The target was a Rhodobacterales protein annotated as twin-arginine translocation pathway signal, possibly a single domain of it: MPKDRVCATDTALPVTRRAALTGAAALAASLPPASSVMAGASEDPILPLYREWVQARKDWYALADLPGNEDWDSPETIEAQDREDRAFWALCDLTPCSMEGVAALAHVLWVLDGPSVVPTHPEYADQCAWPENRLLAAIWRAGSGQTGLPGAA

The starting design was a helical minibinder of 92 residues: MDDEEEEEEREEEEEGIRKRFEKLREMIEELREDLENNDIRDAERRIRNIRIRLKRVEELIYRNGLTPFFDEYEEIYREAEELKAEVREKRR

All structures and binding effects here are model predictions, and experiments might show otherwise.

Binder helix 2 ran along the site. Near one end, its R45 and R48 paired with an acidic target patch of D82, E84 and D85. Its middle lay against target W60 and Y61, and its far end met the target loop from P115 to P122. Helix 1 covered the target loop around W72, while helix 3 reached target D113, S116 and H121.

## Step 1: R48L and R88K

Both swaps replaced binder arginines. R48 formed salt bridges with target E84 and D85 and rested against F88 and L112, while R88 paired with target D113. The variant scored below the starting design, which remained the running best.

L48 lay against target F88 and W89, K88 only grazed D113, and binder R45 lost its hold on the acidic patch. Leucine cannot pair with acids and lysine has a shorter reach than arginine, so either swap could have been responsible.

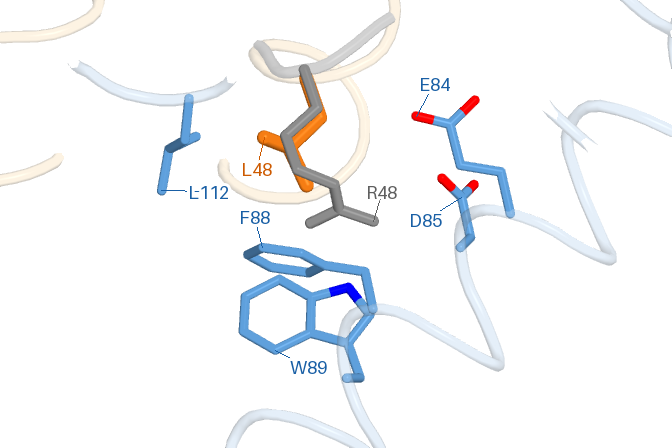
R48L beside target E84, D85, F88 and W89, with the old side chain gray, the new one orange and target residues blue. In every panel, a dashed line is a polar contact in that particular model; the text follows the consensus of the predictions, so the two can differ.

## Step 2: I52Y

Binder I52, midway along helix 2, sat against the rings of target W60 and Y61. With tyrosine there, the design scored about level with the running best, and the swap was not kept.

Y52 reached target R57 and V111 instead and hydrogen-bonded to E84, while binder K23 lost its salt bridge to target D73. The gains and losses may have cancelled.

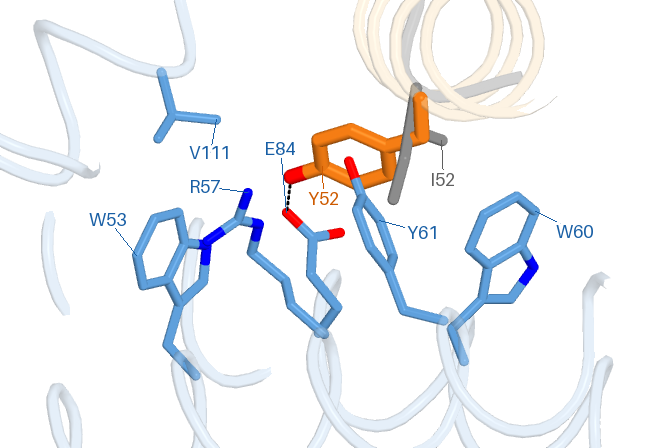
I52Y among target R57, W60, Y61, E84 and V111.

## Step 3: R45F

On binder helix 2, R45 paired with target D82 and leaned on D85. Phenylalanine left the score essentially unchanged, so arginine stayed.

F45 still touched target D85, and binder N49 settled against target Q81. The salt bridge to D82 therefore seemed dispensable, or at least easy to offset.

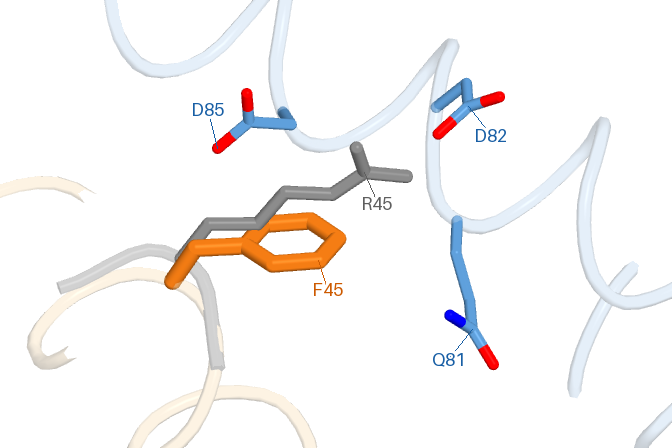
R45F near target Q81, D82 and D85.

## Step 4: E58A

Binder E58, late in helix 2, lay against target V117, V118 and H121, hydrogen-bonding to H121 and the V118 backbone. The alanine variant scored above the running best and took its place.

A58 touched only target V118, but its neighbors gained contacts. Binder E74 hydrogen-bonded to target H121, Y62 met target T120, and Y77 met target V117, although binder R51 lost some backbone bonds. Removing a bulky, charged side chain probably let the loop settle against helices 2 and 3, and may have spared the cost of stripping water from a carboxylate.

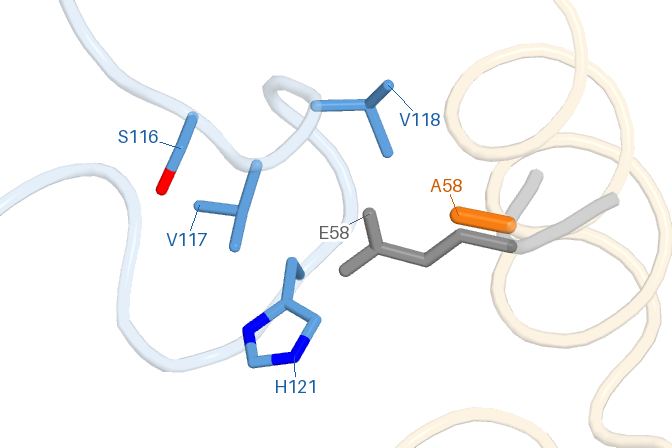
E58A against target S116, V117, V118 and H121.

## Step 5: R45K and E59Y

In the new running best, binder R45 paired with target D82 and D85, and E59, further along helix 2, touched target V118. Together the swaps scored below that design and were dropped.

K45 kept only the D82 salt bridge, Y59 found no lasting partner, and binder L24 came away from target W72. Since position 45 had tolerated phenylalanine, E59Y was the likelier cause, though neither swap was tried alone.

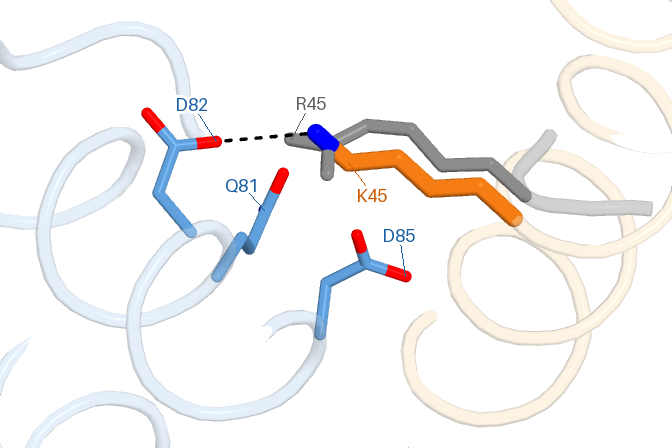
R45K near target Q81, D82 and D85.

## Step 6: N49Q and E74D

Binder N49 on helix 2 only brushed target Q81, while E74 on helix 3 hydrogen-bonded to target H121. The running best held, as this pair scored below it.

The longer Q49 rested against target Q81, and binder R51 gained backbone bonds, but the shorter D74 hardly reached target H121. Losing that hydrogen bond plausibly outweighed the gains.

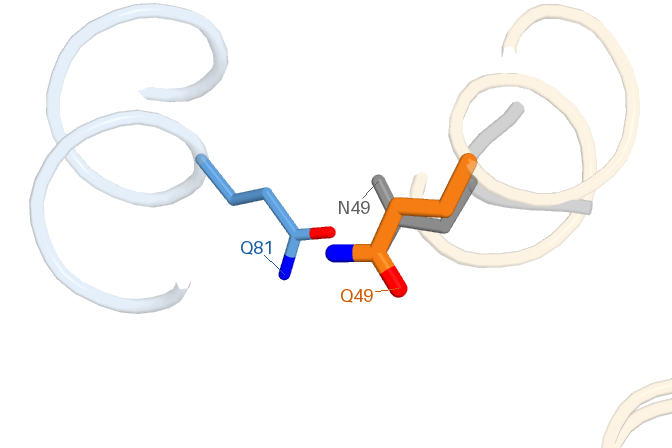
N49Q beside target Q81.

## Step 7: E74L and K84R

Both positions lay on binder helix 3, where E74 bonded to target H121, and K84 to target D113 and the L112 backbone. The result scored far below the running best.

R84 preserved both of lysine's interactions, whereas L74 made no stable contact and binder Y77 lost a hydrogen bond to target Q127. Suspicion fell mainly on the leucine, whose side chain cannot hydrogen-bond, but a cost from R84 could not be excluded.

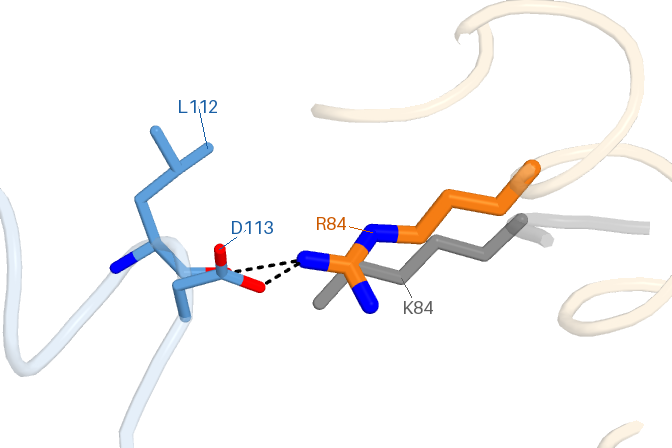
K84R beside target L112 and D113.

## Step 8: Y62F and E74R

Binder Y62, at the end of helix 2, covered target T120, H121 and P122, and E74 held the same histidine. Swapping both gave a design that scored far below the running best.

F62, lacking the hydroxyl, no longer touched target T120. R74 paired with target E123 in place of H121, and binder Y77 slipped off target V117. The new salt bridge apparently could not make up for a looser fit along this loop, though the blame could not be divided.

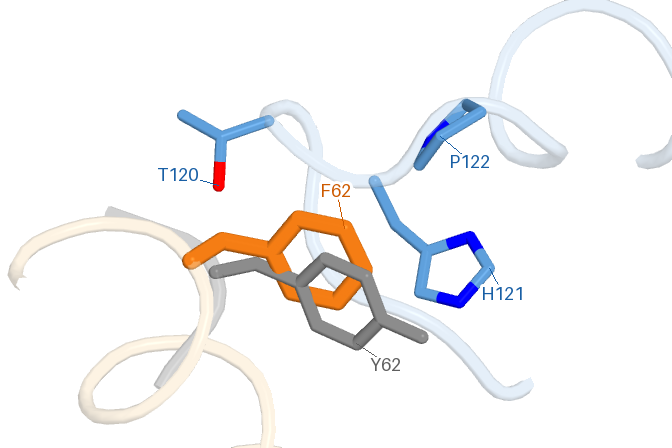
Y62F against target T120, H121 and P122.

## Step 9: R20Y and V57Y

Binder R20 on helix 1 bonded to the target A64 backbone and lay against E70 and W72. From helix 2, V57 touched the same tryptophan. The two tyrosines scored far below the running best.

Neither held a steady contact with the target. Binder K19 also lost target E70, and R53 lost target W60. The space around W72 probably could not accommodate one or both rigid rings.

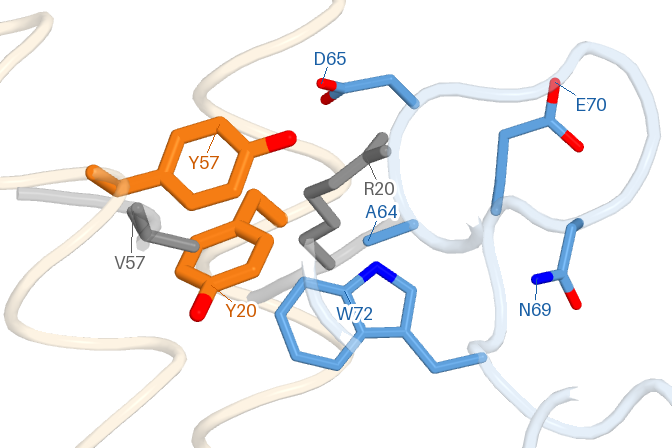
R20Y and V57Y around target A64, E70 and W72.

## Step 10: E74D

This swap shortened binder E74, the hydrogen-bond partner of target H121, with nothing else changed. It scored below the running best.

D74 kept the charge but made only glancing contact with the histidine, suggesting that glutamate's reach mattered. This swap alone could account for step 6, and the same lost bond fitted steps 7 and 8.

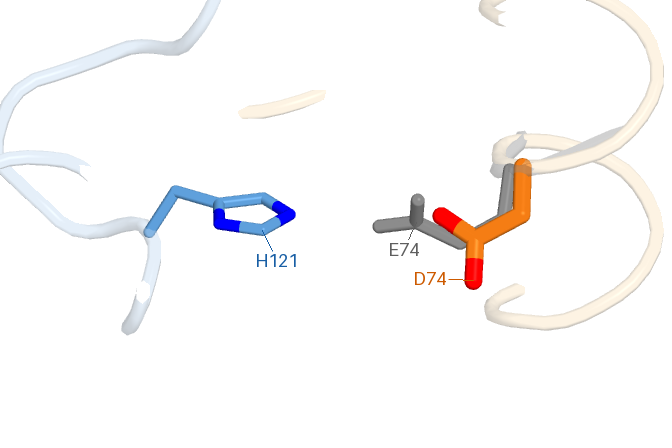
E74D beside target H121.

## Step 11: I52Y and R53K

Binder I52 rested on target W60 and Y61. Its neighbor R53 touched target W60 and W72 and hydrogen-bonded to Q81 and the W72 backbone. Scoring above the running best, this pair was carried forward with E58A.

Y52 again met target R57 and V111 and bonded to E84, while K53 kept arginine's contacts except the backbone bond. Binder K23, E59 and L60 gained contacts with target W72, T120 and D65, respectively. The slimmer lysine may have let the helix seat better with tyrosine in place. However, R53K was never tried alone, and the level result for I52Y predated E58A, so neither swap could claim the credit.

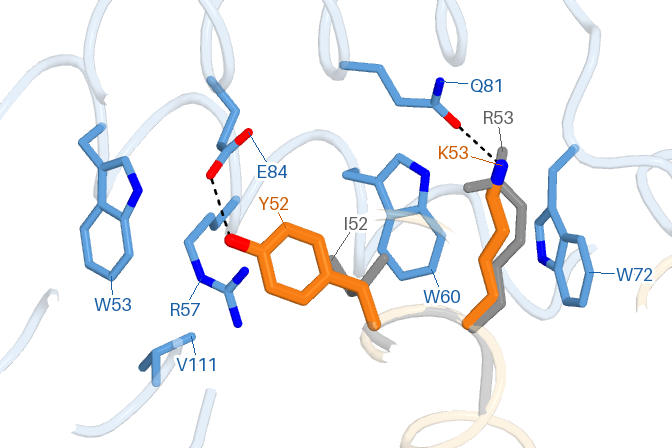
I52Y and R53K among target R57, W60, W72, Q81, E84 and V111.

## Step 12: R45F and R56F

Binder R45 paired with target D82 and touched D85. R56, also on helix 2, paired with target D65 and lay against W60 and A64. The double swap scored on a par with the running best and was not adopted.

F45 touched target Q81 and D85, while F56 added Y61 and W72 to its target neighbors. Binder R20 took over the salt bridge to D65. This and the aromatic packing may have balanced the losses, which included the bond from binder E59 to target T120.

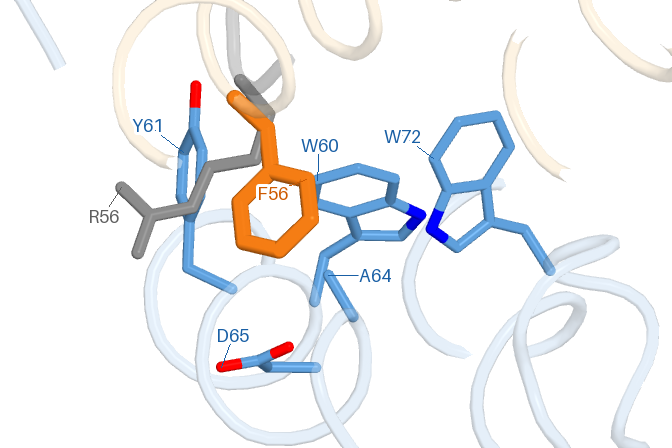
R56F among target W60, Y61, A64, D65 and W72.

## Step 13: N49Q and R56F

Binder N49 skimmed target Q81, and R56 lay across target W60, A64 and D65. No clear difference in score emerged, and the running best stood.

Q49 met target Q81 and hydrogen-bonded to E84. F56 again sat among the aromatic rings, while binder R20 and R63 paired with target D65. Nearby arginines seemed able to cover for the charge removed at position 56.

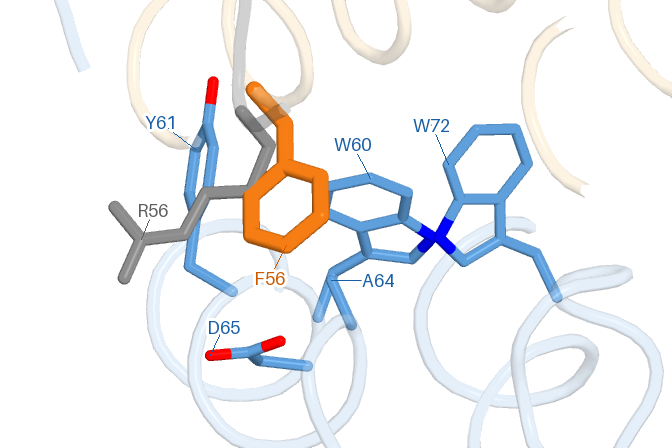
R56F with target W60, Y61, D65 and W72 around it.

## Step 14: G16S and K55L

Binder G16 on helix 1 scarcely reached target E70. K55 on helix 2 bonded to the target P115 backbone and lay along S116 and V118. This variant scored below the running best.

S16 gained a hydrogen bond to target E70. L55 touched target V117 and V118 but lost the backbone bond, and binder Y77 lost its bond to target S116. The loop may have preferred lysine's polar tip, even though binder R51 picked up P115, but the two swaps were not separated.

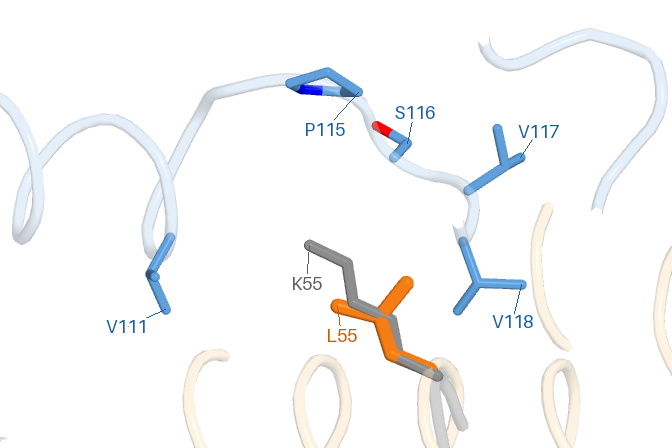
K55L along target P115, S116, V117 and V118.

## Step 15: N49Q

Binder N49, in marginal contact with target Q81, was lengthened on its own. The design scored about even with the running best, so asparagine stayed.

Q49 lay against target Q81 and bonded to E84, with nothing lost elsewhere. The contacts did not explain the lack of gain.

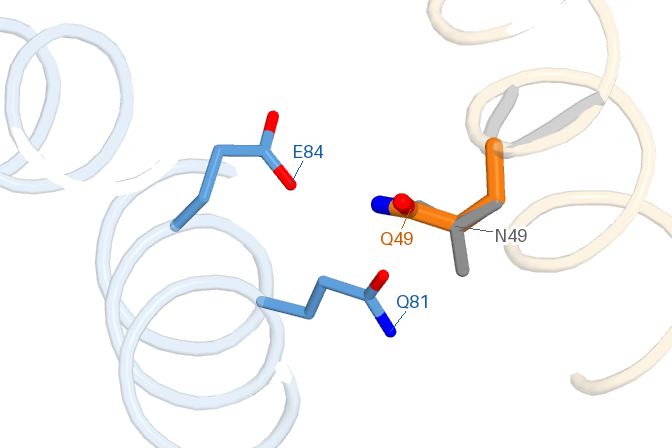
N49Q near target Q81 and E84.

## Step 16: R45F and Y77R

Binder R45 engaged target D82 and D85. On helix 3, Y77 lay against target S116 and V117 and hydrogen-bonded to S116 and Q127. The pair scored much the same as the running best and was set aside.

F45 stayed on target D85. R77 kept the S116 bond and V117 contact, and traded Q127 for a salt bridge with target E123. That acid also came close to binder E74, and their repulsion may have offset any benefit.

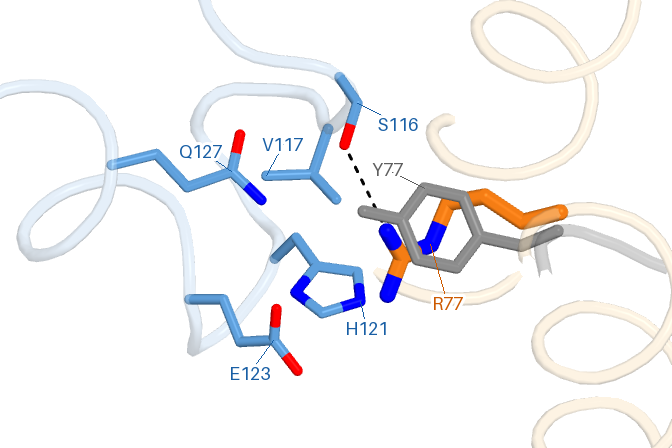
Y77R among target S116, V117, E123 and Q127.

## The final design

The overall best came from step 11, carried I52Y, R53K and E58A, and scored far above the start: MDDEEEEEEREEEEEGIRKRFEKLREMIEELREDLENNDIRDAERRIRNIRYKLKRVAELIYRNGLTPFFDEYEEIYREAEELKAEVREKRR

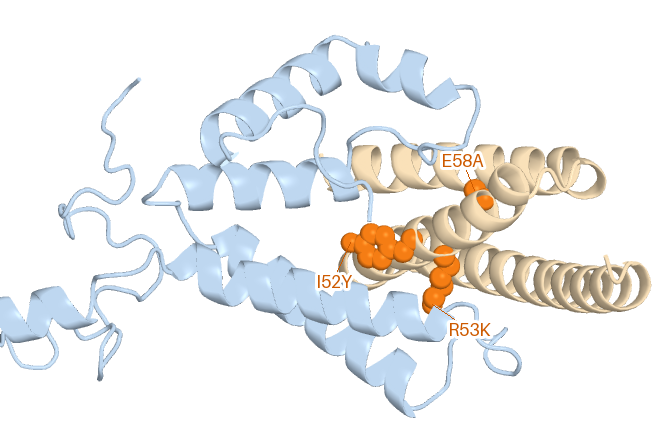
The final complex, with the target pale blue, the binder pale orange and side chains that differ from the start as orange spheres.

## What the target wants

Along the target loop from P115 to P122, the predictions favored a small side chain at binder position 58 and a glutamate at 74, long enough to reach target H121. Every variant that replaced E74 scored below the running best. In the center, they favored binder Y52 and K53 together, with tyrosine reaching target E84 and lysine lying against W60 and W72.

Paired swaps gave less certain support for keeping binder R48 at the acidic patch, K55 and Y62 on the loop, and R20 and V57 around target W72. They argued against leucine in place of the polar side chains at 48, 55 and 74, and against tyrosines at 20 and 57 together.

Binder positions 45, 49, 56 and 77 were more permissive, accepting phenylalanine, glutamine, phenylalanine and arginine, respectively, without clear gain. Overall, predicted binding seemed to depend more on side chains of suitable size and reach than on added contacts.